The target was the bacterial protein-export protein SecB: MTENAQAAQPVFSIEKLYVKDLSLEVPNAPKIFLDRENPQINVQLRTEASNVDEGVFEVTLTVTVSSKLPEDRTVFLVEVAQAGIFQIRNIPEGDLEAVMMIGCPNILFPYARESVSDAITRAGFQPVVLAPVNFESLYQAQQQQQAAAAAQAGELPIQ

The starting design was a 64-residue minibinder: MKIPWNQIRELEGDLIEVIQGILRKYDDGKLINDINIYYVKTVEEAEKYEKEFEKYAEELLKNQ

In silico complex, binder last:
């Protein structure tokens, strides 16, 4: 007796994790260490997802953290590009974007966060503890605004 | 295609998180999601970021 062919099962696996870029700048040392003003921290995230081979994707989360004082005086600038190669197969076509914009960055972020914290400490500053990023919430906000824009153009109903 | 979006929420300690992003989708399936996160202490500061982003987003969407 042959079993029925298995329905194609979803595949999500991590093939490799690696840092593509790591940079640290402290351009105004040593005098910046004498300044007692509280700097402003800004965080930039870039998630890039591209197909490498059939069902194989590179997803890179680049985290850029800047610390600046008034008059655009940089305390430090750190950038980490944390990447992974993922197999993503046998999922509904409409789900792929969410996997790459939520699931993959969720996996990559702890590695990037550790690298950022380590770099800031090596620069002689107190570590900046990046708050957890809710990539699902960010994606949902983007989807809601996309749906609202389409509804204004008469293409999709607003949920 | 370029899809601007933003989010503002209050955090503990009178901190306000302002998040602004642009999702770019390319014909070959490449995705790039660029996100900026600002931490400010007043509603006025948050509204300034919000108004500036609204102007930028309007300009961005004119090209679609």
């Amino acid at each position: 007796m042959t079993e029925n062919a298995q329905a194609a099962q979803p595949v999500f696996s991590i093939e490799k994790l690696y840092v593509k870029d790591l940079s640290l700048e402290v351009p105004n040392a040593p005098k910046i260490f004498l300044d007692r003003e509280n700097p402003q921290i800004n965080v930039q995230l870039r998630t890039e997802a591209s197909n490498v081979d059939e069902g194989v994707f590179e997803v890179t989360l680049t985290v850029t953290v800047s610390s600046k004082l008034p008059e655009d005086r940089t305390v430090f600038l750190v950038e980490v590009a944390q990447a992974g190669i993922f197999q993503i197969r046998n999922i509904p076509e409409g789900d792929l974007e969410a996997v790459m914009m939520i699931g993959c960055p969720n996996i990559l972020f702890p590695y990037a966060r550790e690298s950022v914290s380590d770099a800031i400490t090596r620069a002689g500053f107190q570590p900046v503890v990046l708050a957890p990023v809710n990539f699902e919430s960010l994606y949902q906000a983007q989807q809601q605004q996309q749906a609202a824009a389409a509804a204004q153009a008469g293409e999709l109903p607003i949920q | 295609m370029k899809i601007p979006w933003n989010q503002i929420r209050e955090l503990e300690g009178d901190l306000i998180e302002v998040i602004q992003g642009i999702l770019r989708k390319y014909d070959d399936g490449k995705l790039i999601n660029d996100i900026n996160i600002y931490y400010v202490k007043t509603v006025e500061e948050a509204e300034k970021y919000e108004k500036e982003f609204e102007k930028y987003a309007e300009e961005l969407l004119k090209n679609q």

The site joined an exposed SecB strand, N42 to S50, with helical surfaces around E97 and M101 and from S137 to Q146. The binder's third strand paired with the target strand, backbone to backbone, while its first two strands reached the helices.

All structures and binding effects here were computed, and none was measured. Each mutant carried swaps in the binder and was compared with the best design so far, the parent.

## Positions 19 and 34

Under I to L at position 19 and D to K at position 34, the predicted interface became weaker. On the binder's second strand, I19 had rested against target L138, which leucine only grazed. On the third, D34 had formed a salt bridge with target R46, something a positive lysine could not do. Either loss could have mattered.

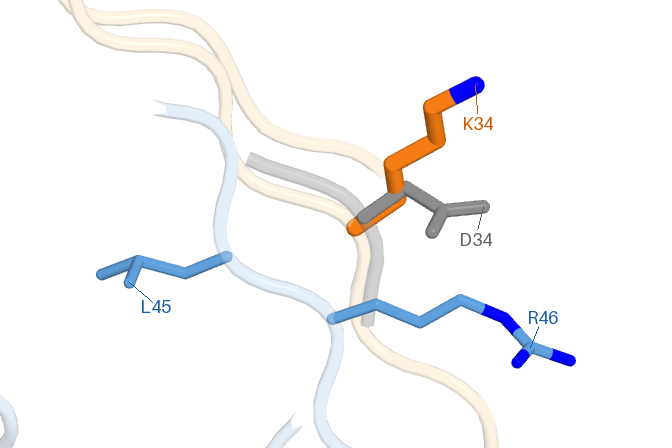
D to K at position 34 beside target L45 and R46, with the old side chain gray, the new one orange and target residues blue. Dashes in these pictures mark polar contacts in a single prediction; the description keeps to bonds found in a majority of the models.

## Positions 5 and 36

Introducing W to E at position 5 and N to T at position 36 lowered predicted binding. The first-strand tryptophan had covered target L138, A141, Q142 and Q145, whereas glutamate found no lasting partner. Threonine still touched target Q44 but lost the hydrogen bond, and the binder shifted. Removing the broad aromatic ring was a plausible cause, though not tested alone.

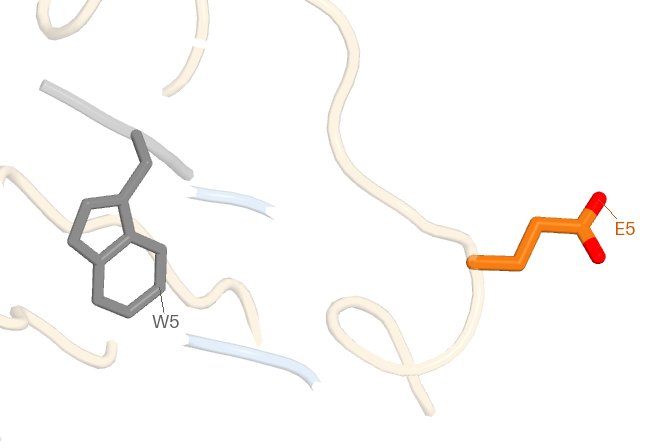
W to E at position 5, with the old binder overlaid on the new pose.

## Positions 29 and 37

With G to Y at position 29 and I to M at position 37, the mutant's engagement with SecB likely faded sharply. In the parent's third strand, G29 had brushed target A49, and I37 had met target V43 through both backbone and side chain. The mutant could not be placed reliably, so its contacts offered no explanation.

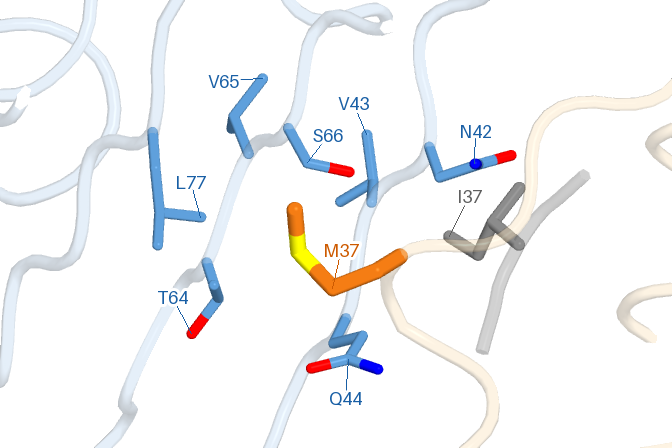
I to M at position 37, overlaid on the parent's pose near target N42, V43 and Q44.

## Positions 32 and 49

Now, when it came to I to L at position 32 and Y to H at position 49, predicted binding got far worse. Binder I32 had lain against target R46 and E48, while Y49, in the binder's helix, had hydrogen-bonded to target Q40. No dependable arrangement emerged. Leucine generally favors strands less than isoleucine, but either swap could have been responsible.

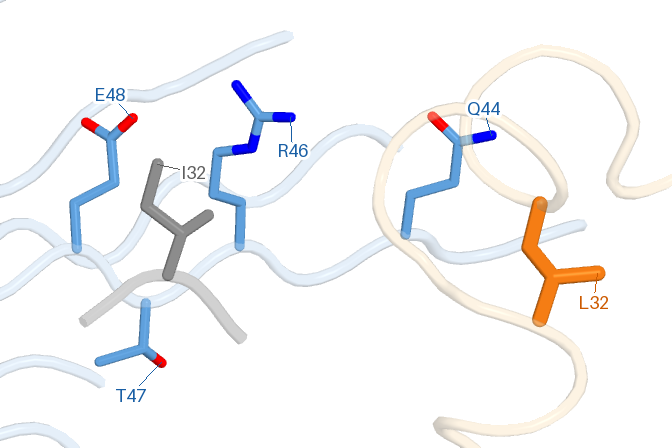
I to L at position 32, overlaid on the parent's pose near target R46 and E48.

## Positions 30 and 31

Upon swapping K to T at position 30 and L to I at position 31, the complex was predicted to form more readily. Threonine settled against target S50, which lysine had only skimmed. Isoleucine kept leucine's backbone hydrogen bond to target A49 and its contacts with E97 and M101. Both new side chains branch at the beta carbon, which may have steadied the third strand. This mutant became the parent.

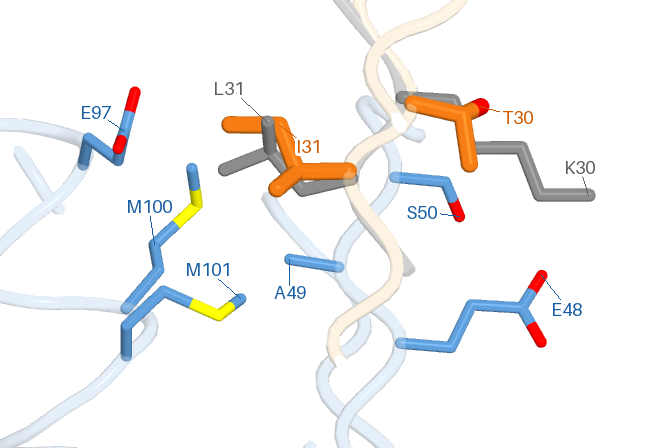
K to T at position 30 and L to I at position 31, with target A49, S50, E97 and M101.

## Positions 6 and 15

Under N to F at position 6 and L to K at position 15, the modelled interface became neither clearly stronger nor weaker. Position 6 bonded to target Q145 through its backbone, which phenylalanine supplied too. Position 15, on the second strand, had no persistent contact before or after. The parent stayed.

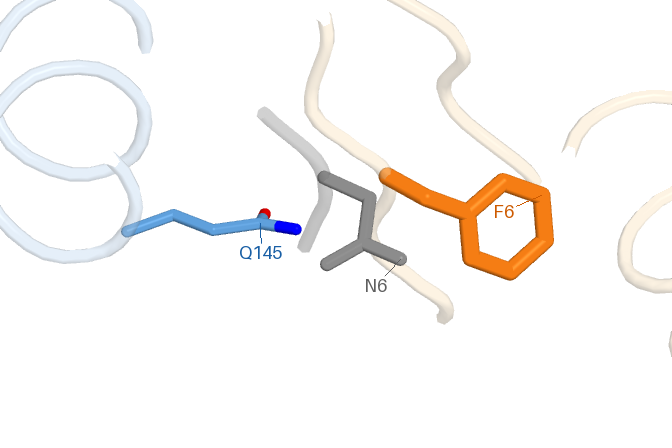
N to F at position 6 beside target Q145.

## Positions 29 and 33

Introducing G to A at position 29 and N to W at position 33 greatly lowered predicted binding. Binder N33 had paired with the backbone of target T47, midway along the strand, and the mutant had no convincing placement. Tryptophan may have crowded the interface, or the binder may have needed its glycine.

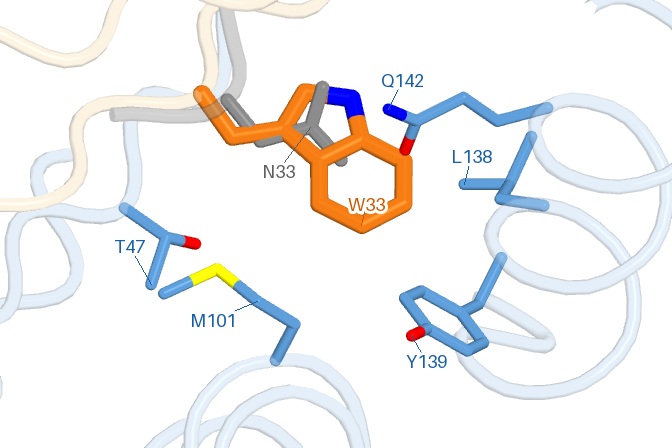
N to W at position 33, with target T47, M101, L138, Y139 and Q142.

## Position 31

With I to A at position 31 alone, the mutant's engagement likely fell steeply. The backbone hydrogen bond to target A49 survived, but alanine's methyl group no longer reached target E97 and M101. Strand pairing was apparently not enough here without a side chain filling the space against the helix.

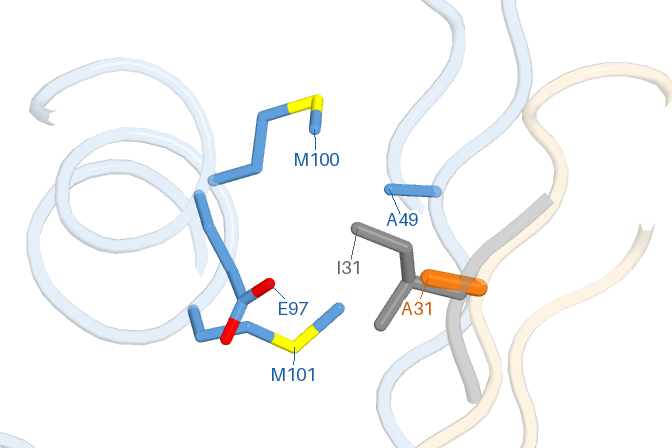
I to A at position 31, with target A49, E97, M100 and M101.

## Position 29

When it came to G to K at position 29, predicted binding got far worse. The glycine had hardly touched target A49, yet replacing it alone left no trustworthy pose. Contacts did not explain that. Glycine may have allowed a backbone bend near the start of the third strand, which would also fit the mutants carrying tyrosine or alanine here.

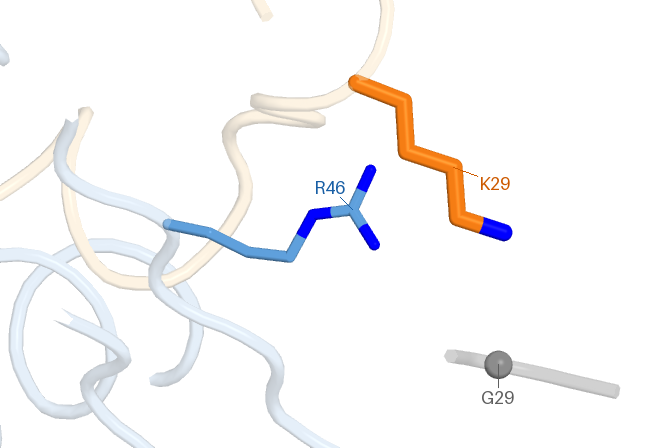
G to K at position 29, overlaid on the parent's pose near target R46.

## Positions 30 and 31 again

Upon swapping T to I at position 30 and I to M at position 31, the complex was expected to form less readily. Position 30 lost its close fit with target S50. The longer, more flexible methionine kept the old contacts and even reached target M100. Elsewhere, however, binder N6 lost its bond to target Q145, and binder N36 let go of target Q44. The extra reach apparently did not compensate.

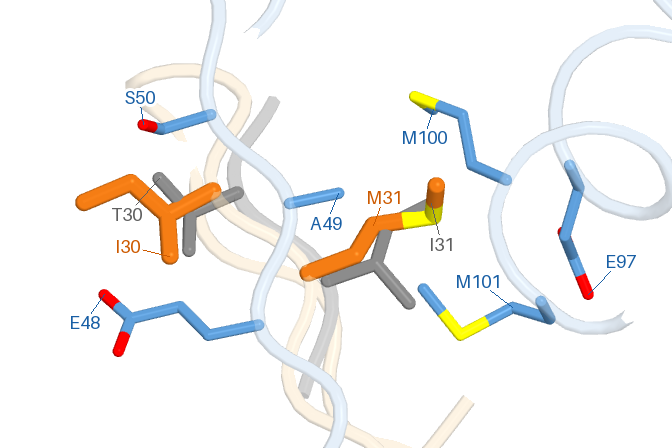
T to I at position 30 and I to M at position 31, with target S50, E97, M100 and M101.

## Position 33

Under N to E at position 33, the predicted interface became stronger. Glutamate preserved the backbone pairing with target T47 and added contact with target M101, although binder N6 lost its bond to target Q145. No new salt bridge appeared, so the benefit may have come from the longer side chain reaching the methionine. This swap was carried forward.

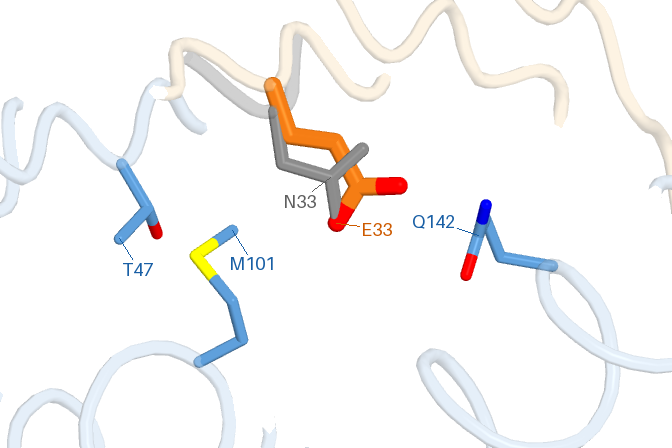
N to E at position 33, with target T47, M101 and Q142.

## Position 34

Introducing D to W at position 34 reduced computed binding. Tryptophan lay against target Q44 and R46, but gave up aspartate's salt bridge with that arginine. Together with the earlier lysine mutant, this suggested that a complementary charge was worth more here than a large surface.

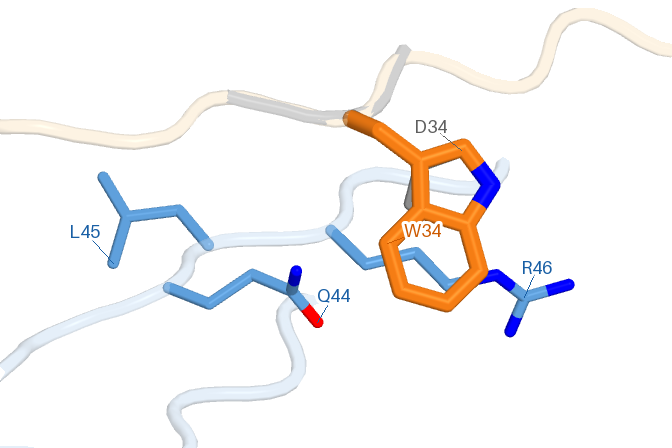
D to W at position 34, with target Q44, L45 and R46.

## Position 36

With N to L at position 36, the mutant's engagement likely remained about steady. Asparagine's hydrogen bond to target Q44 gave way to leucine resting against the same residue. The two kinds of contact seemed roughly interchangeable, and the parent kept its asparagine.

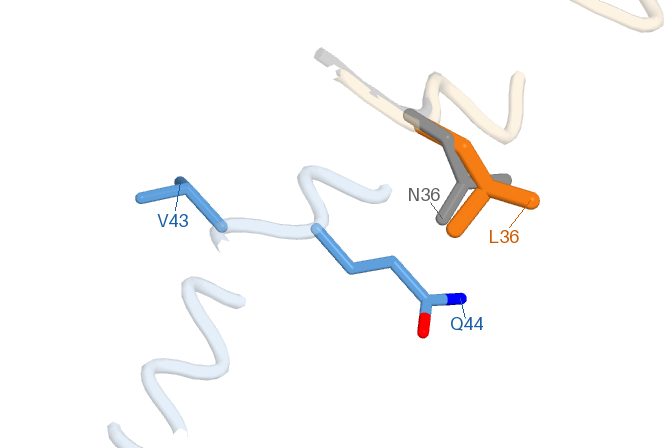
N to L at position 36 beside target V43 and Q44.

## Positions 29 and 32

Now, as for G to F at position 29 and I to E at position 32, predicted binding got much worse. The mutant's position on SecB was uncertain. Glutamate replaced a hydrophobic side chain beside target R46 and E48, and might have repelled the latter. But the glycine was gone too, and its loss could have been sufficient.

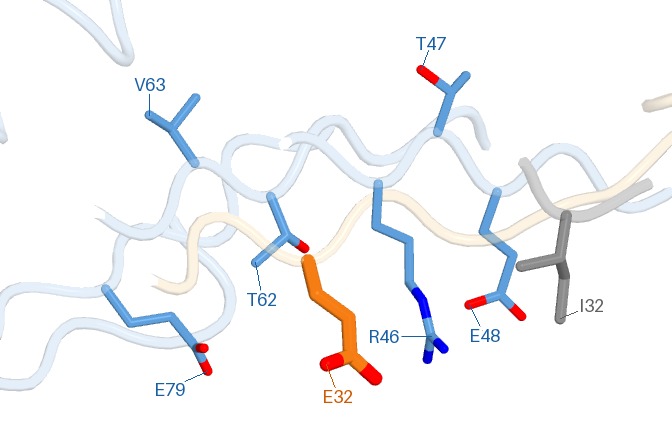
I to E at position 32, overlaid on the parent's pose near target R46, T47 and E48.

## Positions 31 and 32

Upon swapping I to T at position 31 and I to Q at position 32, the complex was predicted to form far less readily. Threonine retained target A49 and M101 but lost E97, while glutamine retained target R46 but lost E48. Binder E33 also slipped off target M101. Making both neighbors polar probably thinned the packing around the paired strands.

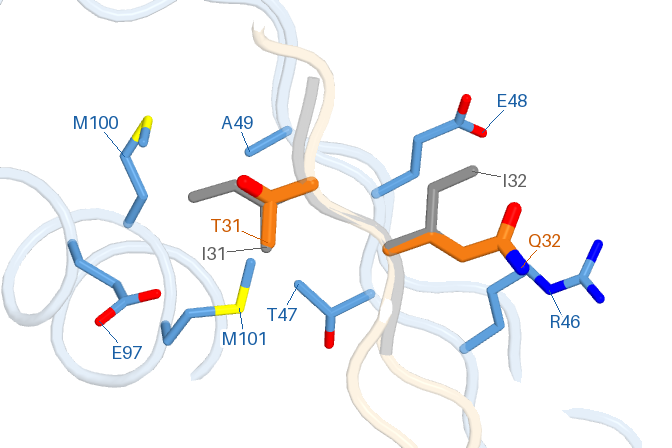
I to T at position 31 and I to Q at position 32, with target R46, E48, E97 and M101.

## Positions 23 and 31

Under L to E at position 23 and I to V at position 31, the modelled interface weakened. The second-strand glutamate kept leucine's contact with target Q142 and added a hydrogen bond, but brought negative charge close to target E97. Valine, a carbon shorter than isoleucine, still met target A49 and M101 but fell short of E97. Repulsion, lost packing or both could have been the cause.

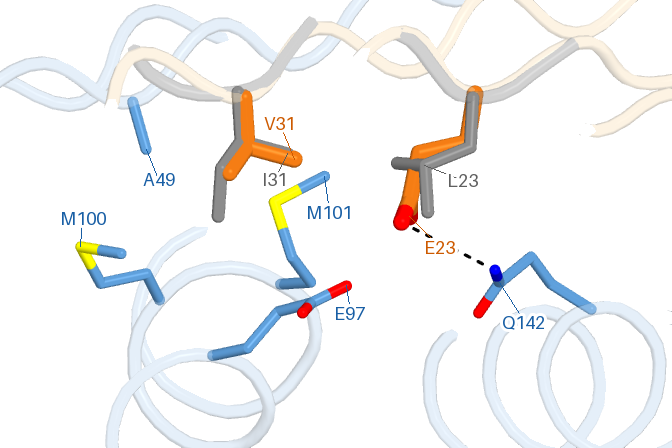
L to E at position 23 and I to V at position 31, with target E97, M101 and Q142.

## Positions 4 and 5

Introducing P to K at position 4 and W to V at position 5 lowered predicted binding. Proline had only brushed target Q145, but tryptophan had spanned the helix from L138 to Q145. Neither replacement held a contact, and binder E33 lost target M101. Valine, like glutamate earlier, seemed too small to stand in for the ring, though again two swaps came together.

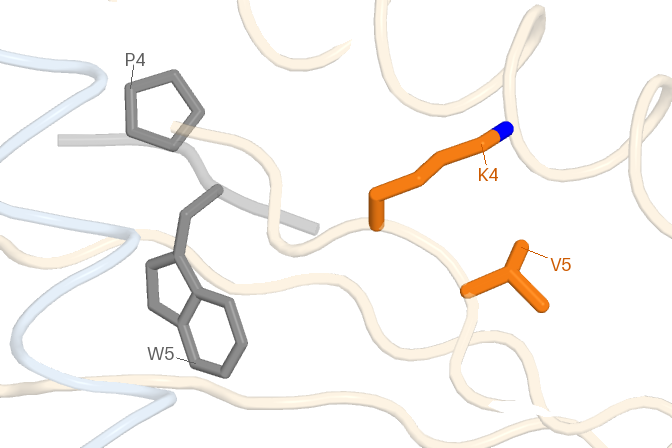
P to K at position 4 and W to V at position 5, with the old binder overlaid on the new pose.

## Positions 6 and 25

With N to M at position 6 and K to R at position 25, the mutant's engagement was predicted to intensify. Position 6 had no stable contact before or after. On the second strand, arginine kept lysine's salt bridge with target E97 and added a hydrogen bond to Q146, while binder I3 gained contact with target Q142. Arginine's broad guanidinium group can serve several partners, a plausible but unisolated explanation. Both swaps were kept.

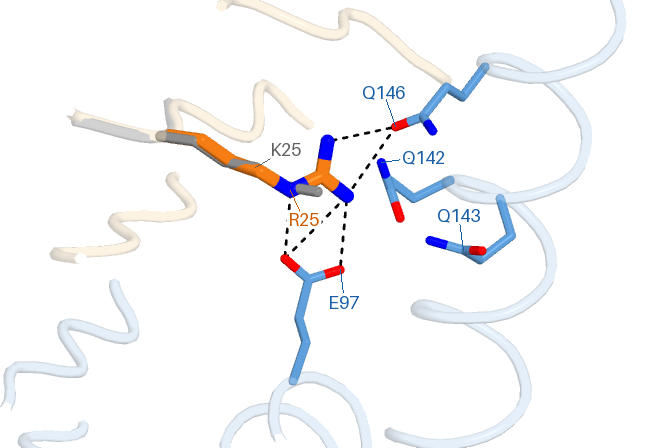
K to R at position 25, with target E97, Q142, Q143 and Q146.

## The design and its target

That mutant was the best overall: MKIPWMQIRELEGDLIEVIQGILRRYDDGTIIEDINIYYVKTVEEAEKYEKEFEKYAEELLKNQ

It carried M6, R25, T30, I31 and E33, and was predicted to bind far better than the starting design, with a confidently modelled interface.

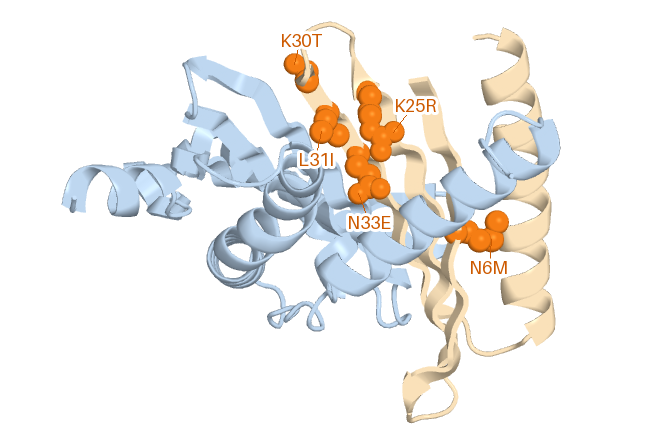
The whole final complex, with SecB pale blue, the binder pale orange and side chains that differ from the start as orange spheres.

So what did SecB want? The predictions favored a binder strand whose positions 31, 33, 35 and 37 paired with the backbone of target A49, T47, L45 and V43. Along it, they favored threonine at 30 together with isoleucine at 31, isoleucine at 32, glutamate at 33 reaching target M101, and aspartate at 34 facing target R46. Position 36 accepted either asparagine or leucine.

Against the helices, the favored design had a broad aromatic ring at position 5, hydrophobic side chains at 3, 19 and 23, and arginine at 25 linking target E97 and Q146. Support for these came from paired swaps or, for position 3, from contacts alone.

The predictions argued most directly against replacing the binder's G29, cutting back its I31 or giving up the salt bridge at D34. Less directly, they warned against losing the ring at 5, making 31 and 32 polar, or placing a negative charge at 23, beside target E97.